Engineer: The target is 7,8-dihydroneopterin aldolase from Acidihalobacter, possibly just one domain: MDTVFIRGLRVETRIGVYSWERRIRQILRVDVELASDNARAATSEDIADTVNYAEVADRLHALGVAQDWTLVESYAERAAATILDEFDTPWVRIAVTKEVRLPQRTEVGVVIERGRHPGASA

The starting binder is a nanobody, numbered sequentially along its chain: QVQLVESGGGLVQAGGSLRLSCAASGSISNIVLTGWYRQAPGKQRELVAAIFSDGDTLYADSVKGRFTISRDNAKNTVYLQMNSLKPGDTAVYYCNLVKRSGGDYPDYWGQGTQVTVSS

The predicted pose of the binder on its target:
Amino acid sequence: MDTVFIRGLRVETRIGVYSWERRIRQILRVDVELASDNARAATSEDIADTVNYAEVADRLHALGVAQDWTLVESYAERAAATILDEFDTPWVRIAVTKEVRLPQRTEVGVVIERGRHPGASA
Amino acid sequence: QVQLVESGGGLVQAGGSLRLSCAASGSISNIVLTGWYRQAPGKQRELVAAIFSDGDTLYADSVKGRFTISRDNAKNTVYLQMNSLKPGDTAVYYCNLVKRSGGDYPDYWGQGTQVTVSS
Repeated sequence: MDTVFIRGLRVETRIGVYSWERRIRQILRVDVELASDNARAATSEDIADTVNYAEVADRLHALGVAQDWTLVESYAERAAATILDEFDTPWVRIAVTKEVRLPQRTEVGVVIERGRHPGASA
Repeated sequence: QVQLVESGGGLVQAGGSLRLSCAASGSISNIVLTGWYRQAPGKQRELVAAIFSDGDTLYADSVKGRFTISRDNAKNTVYLQMNSLKPGDTAVYYCNLVKRSGGDYPDYWGQGTQVTVSS
């Protein structure tokens, strides 16, 4: 089974282990890959036969503003669970990237996979 | 330890300008950011502007285009230039400095300076 992706999704949130981090608005970069039947969607040309990535993006934006976050891991876990629970896909990979100053600008983040990968043998 | 002294507050007519200063002294190495917060009576303290050690700045939406934060490293002083002031900008303004110390990020606050904008 093929995948579809969203890359470079900007999610506004307040995130960090330190109180000063949660006092400022930050942008996470979220990259999502979902299992999808791309061959079926290509044949039917029906949006009902593919994952609605606009709705996925809206849901991930909403999740980011719904609460303050401490760990990028927690956001990623909740995002993956949300996608598997609310969208018709058996598998998701999510990368969540946060820019930090250590003391130079650098990017830190996590990549998680949840569900059953479409290419795996049953 | 870090001491922060704010100055430049006062009474100003709507549409006018003020410049706030925050002078830092003491153990001021490894600064991450210096920022300005404000608190009006009965309201929560809110971020107004911050400047990071690398020179990046950020602003609350309510002050973008009107306020400018800047830094003079020779004087260890951060400024908030406030233009086009509105009665809604009336608050006590606090300076905040965050530094890195070991594995921790202690922050320090000034005593506050009153800004009052009359109509």

How does it sit?

Analyst: All structures and binding effects here are computed, not measured. The binder's V32 and L33 in CDR1, with V98 and Y105 in CDR3, gather around the target's W20. Target R23, in the same helix, pairs with binder D107 and hydrogen-bonds to Y37 and N96. In CDR2, F52 lies against target R101 and L58 against target I24, while D54 and D56 form salt bridges to the target's R101/R105 pair.

Engineer: What does the first trial, D56->Y in CDR2, do?

Analyst: Predicted affinity is about the same. Tyrosine trades the salt bridges to target R101 and R105 for packing against R101, and binder D54 also loses its bridge to R105. The ring may compensate for the lost attraction. The starting sequence remains the working design.

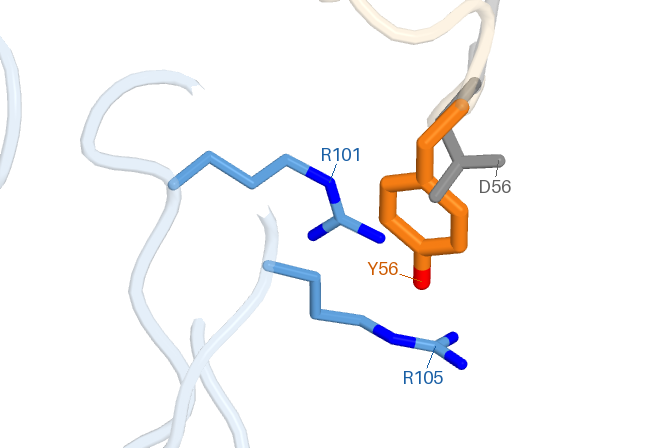
D56->Y near target R101 and R105, with the old side chain gray, the new one orange and target residues blue. Each close-up shows one of several predicted models, with close polar atoms joined by dashes; only those that persist from model to model count as bonds in the text.

Engineer: And D104->E, in CDR3?

Analyst: The modelled interface is essentially unchanged, so the mutation is not kept. Aspartate only grazes target Y18, and the longer glutamate finds no lasting partner. The charge is preserved and little contact is lost.

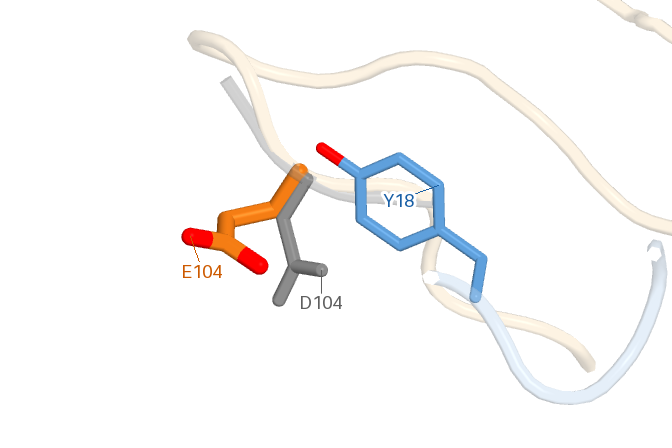
D104->E beside target Y18.

Engineer: What about R100->M in the same loop?

Analyst: Predicted affinity holds roughly level. Arginine just brushes target P103, whereas methionine settles against the hydrophobic L102 and P103. Binder V32 also reaches target R101, and binder Y105 hydrogen-bonds to that residue's backbone. These additions bring no clear gain, so arginine stays.

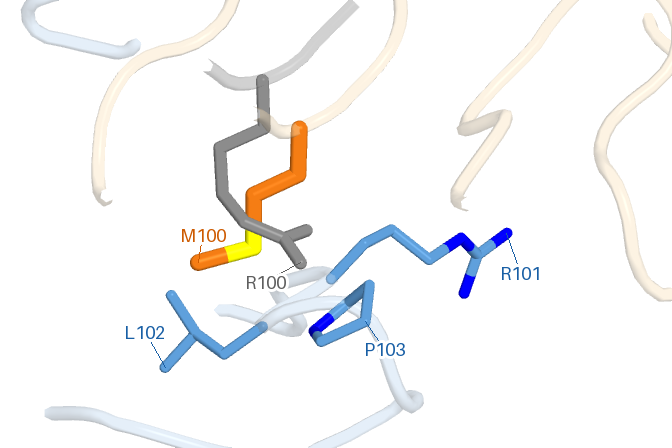
R100->M with target R101, L102 and P103.

Engineer: How does F52->I fare in CDR2?

Analyst: Predicted affinity is lower. Phenylalanine rests against target R101, but with isoleucine the binder has no reliable placement. A flat ring suits arginine's planar, charged tip, and a short branched chain probably cannot replace it.

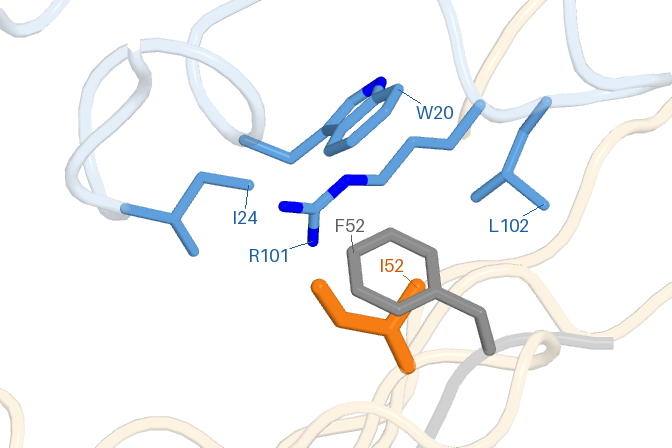
F52->I among target W20, I24, R101 and L102.

Engineer: And F52->M?

Analyst: The modelled interface deteriorates, again without a dependable pose. Methionine is longer and more flexible than isoleucine, so this suggests that hydrophobicity alone is insufficient beside target R101. The working design keeps phenylalanine.

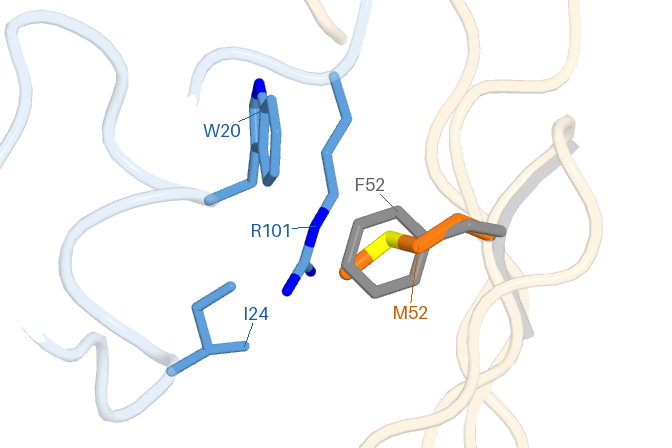
F52->M among target W20, I24 and R101.

Engineer: Back in CDR3, what comes of D104->P?

Analyst: Predicted affinity is much lower, and the binding arrangement becomes uncertain. Losing a faint touch on target Y18 hardly explains that. Proline removes the charge that glutamate preserved and also constrains the backbone; either could matter.

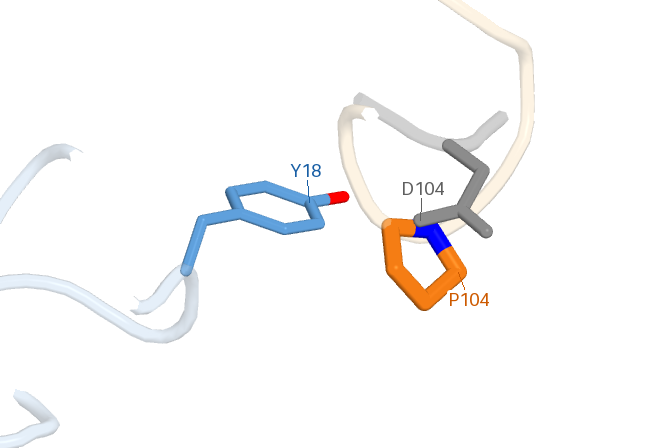
D104->P near target Y18, with the variant overlaid on the earlier design's pose.

Engineer: Next door, Y105->F?

Analyst: The modelled interface improves, and this becomes the working design. Tyrosine lies against target Y18 and W20; phenylalanine keeps Y18 and meets L102 in place of W20. Binder V32 gains target P103, and binder R100 hydrogen-bonds to the backbone of target L102. Dropping the hydroxyl plausibly suits these hydrophobic neighbours.

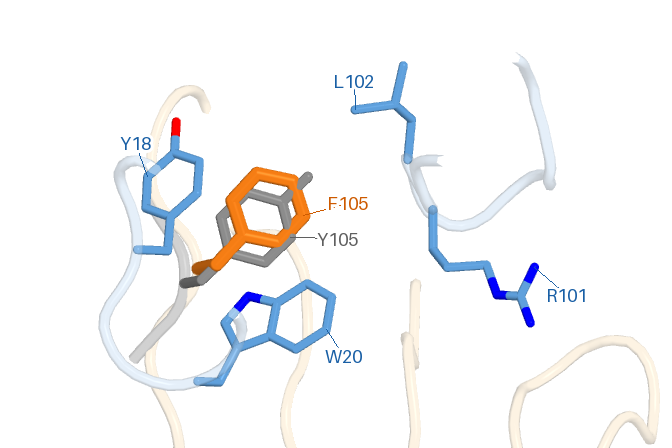
Y105->F with target Y18, W20, R101 and L102.

Engineer: What happens with V32->T in CDR1?

Analyst: Predicted affinity falls, so valine stays. Threonine retains target W20 but loses P103, perhaps because a hydroxyl replaces a methyl on a nonpolar surface. Binder F105 picks up target W20, but the links from binder D54 to target R101 and binder R100 to target L102 disappear. Framework K64 also approaches target R25, a like charge.

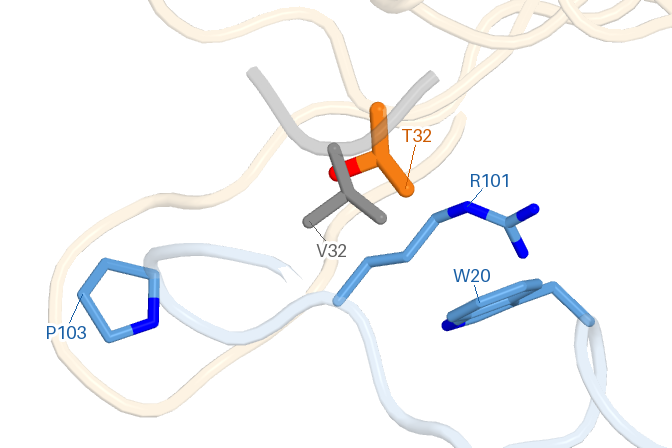
V32->T with target W20, R101 and P103.

Engineer: And D56->N + V98->W, spanning CDR2 and CDR3?

Analyst: The modelled interface deteriorates sharply, with no trustworthy pose. Asparagine removes the charge facing target R101 and R105, while tryptophan may crowd the spot where valine meets target W20. Neither mutation can be blamed separately, and both are dropped.

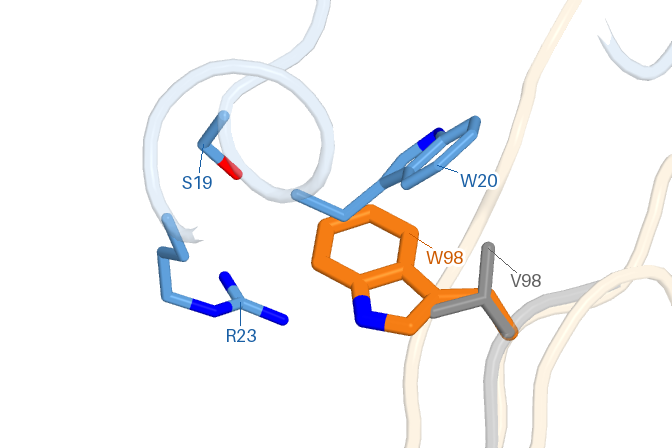
V98->W near target S19, W20 and R23, with the variant overlaid on the earlier design's pose.

Engineer: What does D54->K do in CDR2?

Analyst: It gives far lower predicted affinity and no settled placement. In the working design, aspartate forms a salt bridge with target R101. Lysine puts a positive charge there, so attraction probably turns into repulsion.

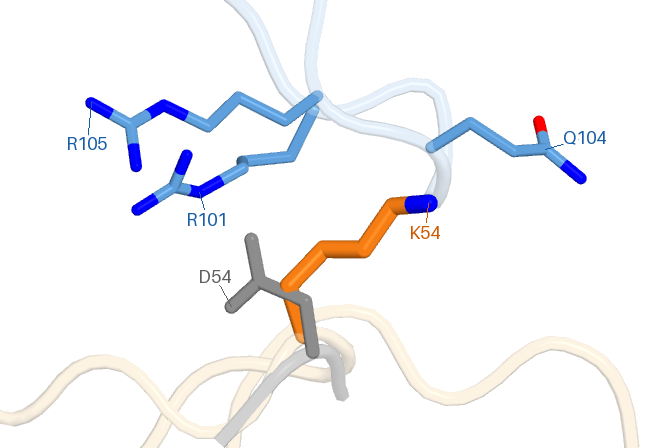
D54->K near target R101, Q104 and R105, with the variant overlaid on the earlier design's pose.

Engineer: How about D107->E in CDR3?

Analyst: Predicted affinity is higher, and the working design takes it on. Glutamate keeps the salt bridge to target R23 and also packs against W20, presumably thanks to its extra methylene. Binder N96 loses its hydrogen bond to target R23, but new ones join binder S53 to target P103's backbone, binder D104 to target Y18, and binder F105's backbone to target W20.

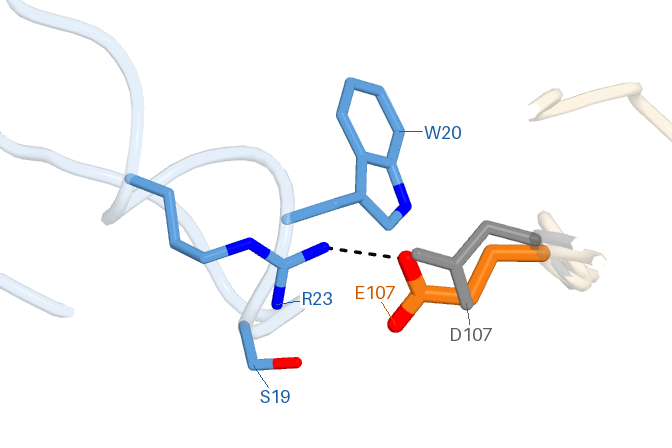
D107->E with target S19, W20 and R23.

Engineer: And D54->W + D56->N together in CDR2?

Analyst: The modelled interface deteriorates greatly, leaving no credible pose. Both aspartates bridge to target R101 and R105 in the working design, and neither replacement is charged. That loss is a likely cause, though tryptophan's bulk could contribute.

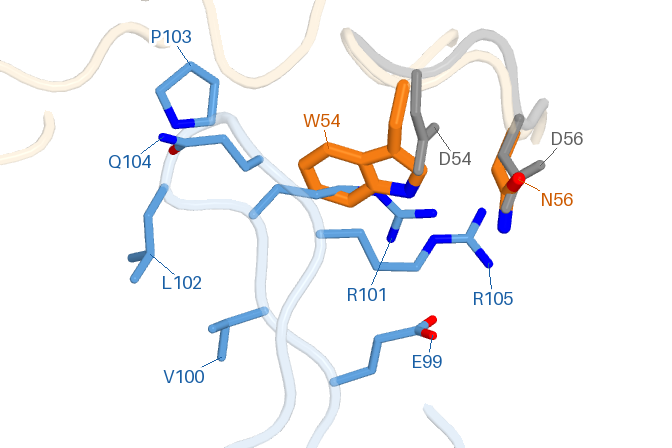
D54->W + D56->N beside target E99 through R105, with the variant overlaid on the earlier design's pose.

Engineer: What follows from D104->H in CDR3?

Analyst: A large drop in predicted affinity. Aspartate now hydrogen-bonds to target Y18, while histidine holds no consistent contact. Binder V32 and S53 also lose target P103, and binder R100 loses target L102. With glutamate tolerated earlier and proline not, an acid here may help position the loop.

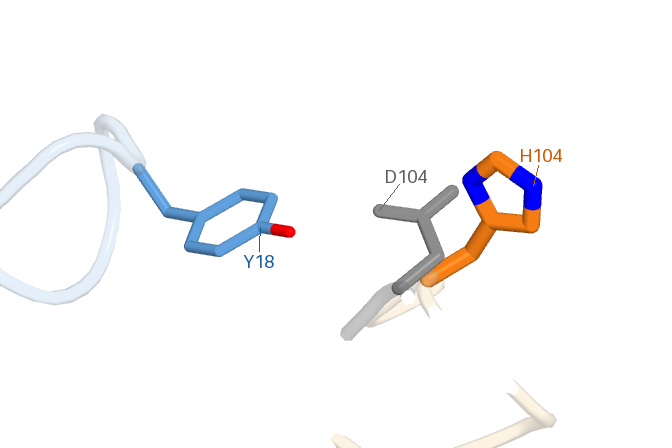
D104->H beside target Y18.

Engineer: What about F52->Y + L58->V in CDR2?

Analyst: The modelled interface improves, and both enter the working design. Phenylalanine by now touches target I24 and R101; tyrosine keeps only R101, while valine, like leucine, lies against I24. Binder S53 loses its bond to target P103's backbone. These contacts don't explain the gain, and neither mutation can take sole credit, though an aromatic ring still faces the arginine.

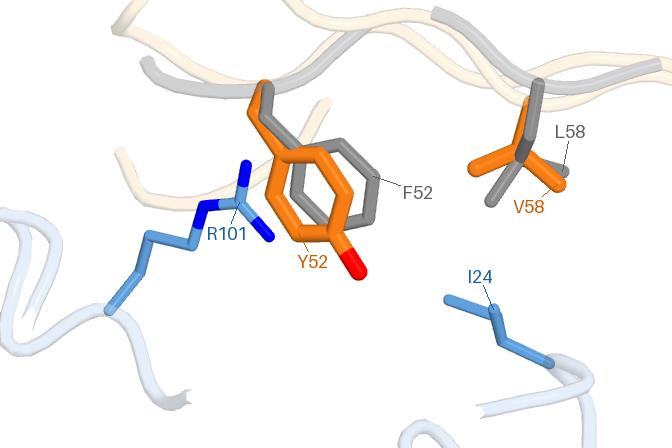
F52->Y + L58->V with target I24 and R101.

Engineer: And the reversal E107->D in CDR3?

Analyst: Predicted affinity goes down, so glutamate stays. Aspartate still pairs with target R23 but no longer reaches W20. Binder F105 loses its packing and backbone bond with target W20, and binder D104 lets go of target Y18. Binder N96 regains target R23 and framework L47 meets target I24, apparently without compensating. Length seems to matter as well as charge.

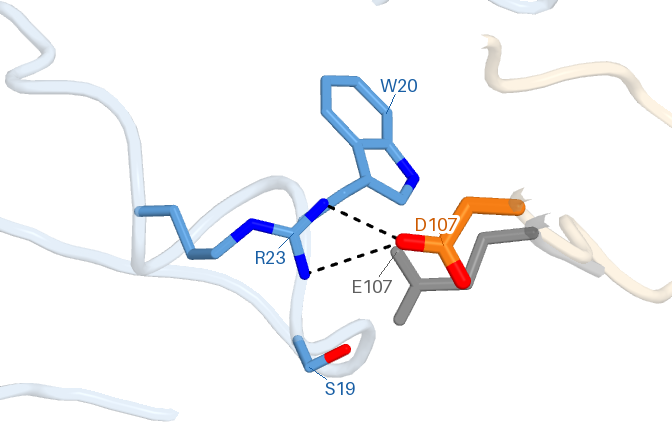
E107->D with target S19, W20 and R23.

Engineer: How does R100->E turn out in that loop?

Analyst: The modelled interface deteriorates, and arginine stays. Glutamate cannot donate arginine's hydrogen bond to target L102's backbone and finds no stable contact, although binder L47 gains target I24 and binder E107 bonds to target S19. Methionine was tolerated in the starting design, so the position may need to engage this target loop, by bonding or packing, more than it needs positive charge.

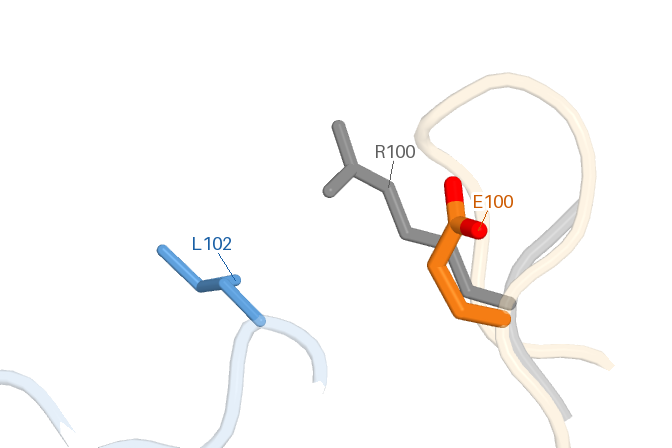
R100->E beside target L102.

Engineer: And D54->P in CDR2?

Analyst: Predicted affinity is lower. Proline gives up the salt bridges to target R101 and R105 and makes no persistent contact. Binder L47 gains target I24, but the hydrogen bonds from binder D104 to target Y18 and binder F105 to target W20 vanish. As with lysine, the missing acid is a plausible cause.

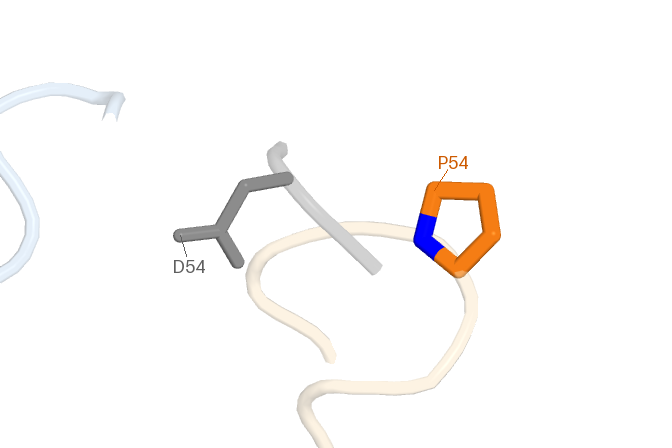
D54->P with the old binder overlaid on the new pose and no target residue close enough to draw.

Engineer: Which design comes out best overall?

Analyst: The one carrying F52->Y + L58->V + Y105->F + D107->E. Its predicted affinity is far higher than the starting design's, with moderate confidence in the modelled interface. Its sequence is: QVQLVESGGGLVQAGGSLRLSCAASGSISNIVLTGWYRQAPGKQRELVAAIYSDGDTVYADSVKGRFTISRDNAKNTVYLQMNSLKPGDTAVYYCNLVKRSGGDFPEYWGQGTQVTVSS

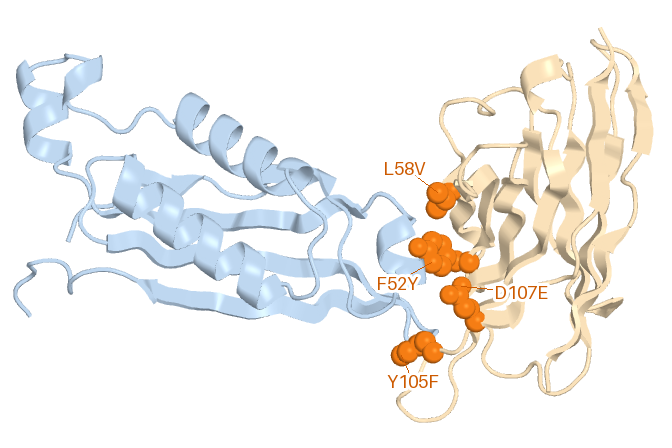
The final complex, with the target pale blue, the binder pale orange and side chains that differ from the start as orange spheres.

Engineer: So what does this target want from a binder?

Analyst: The predictions favor nonpolar packing around its Y18, W20, L102 and P103, supplied by binder V32, L33, V98 and F105. They favor acids facing its arginines: binder D54, alongside D56, for R101 and R105, and E107 for R23, long enough to touch W20 too. Binder position 52 does best with an aromatic ring against target R101, position 104 with an acid near target Y18, and position 100 with a side chain that engages target L102.

On the binder, they disfavor lysine or proline at 54, isoleucine or methionine at 52, proline or histidine at 104, glutamate at 100, and the added hydroxyl of threonine at 32 or tyrosine at 105. Tyrosine at 56 is tolerated in the starting design, so not every salt bridge appears essential.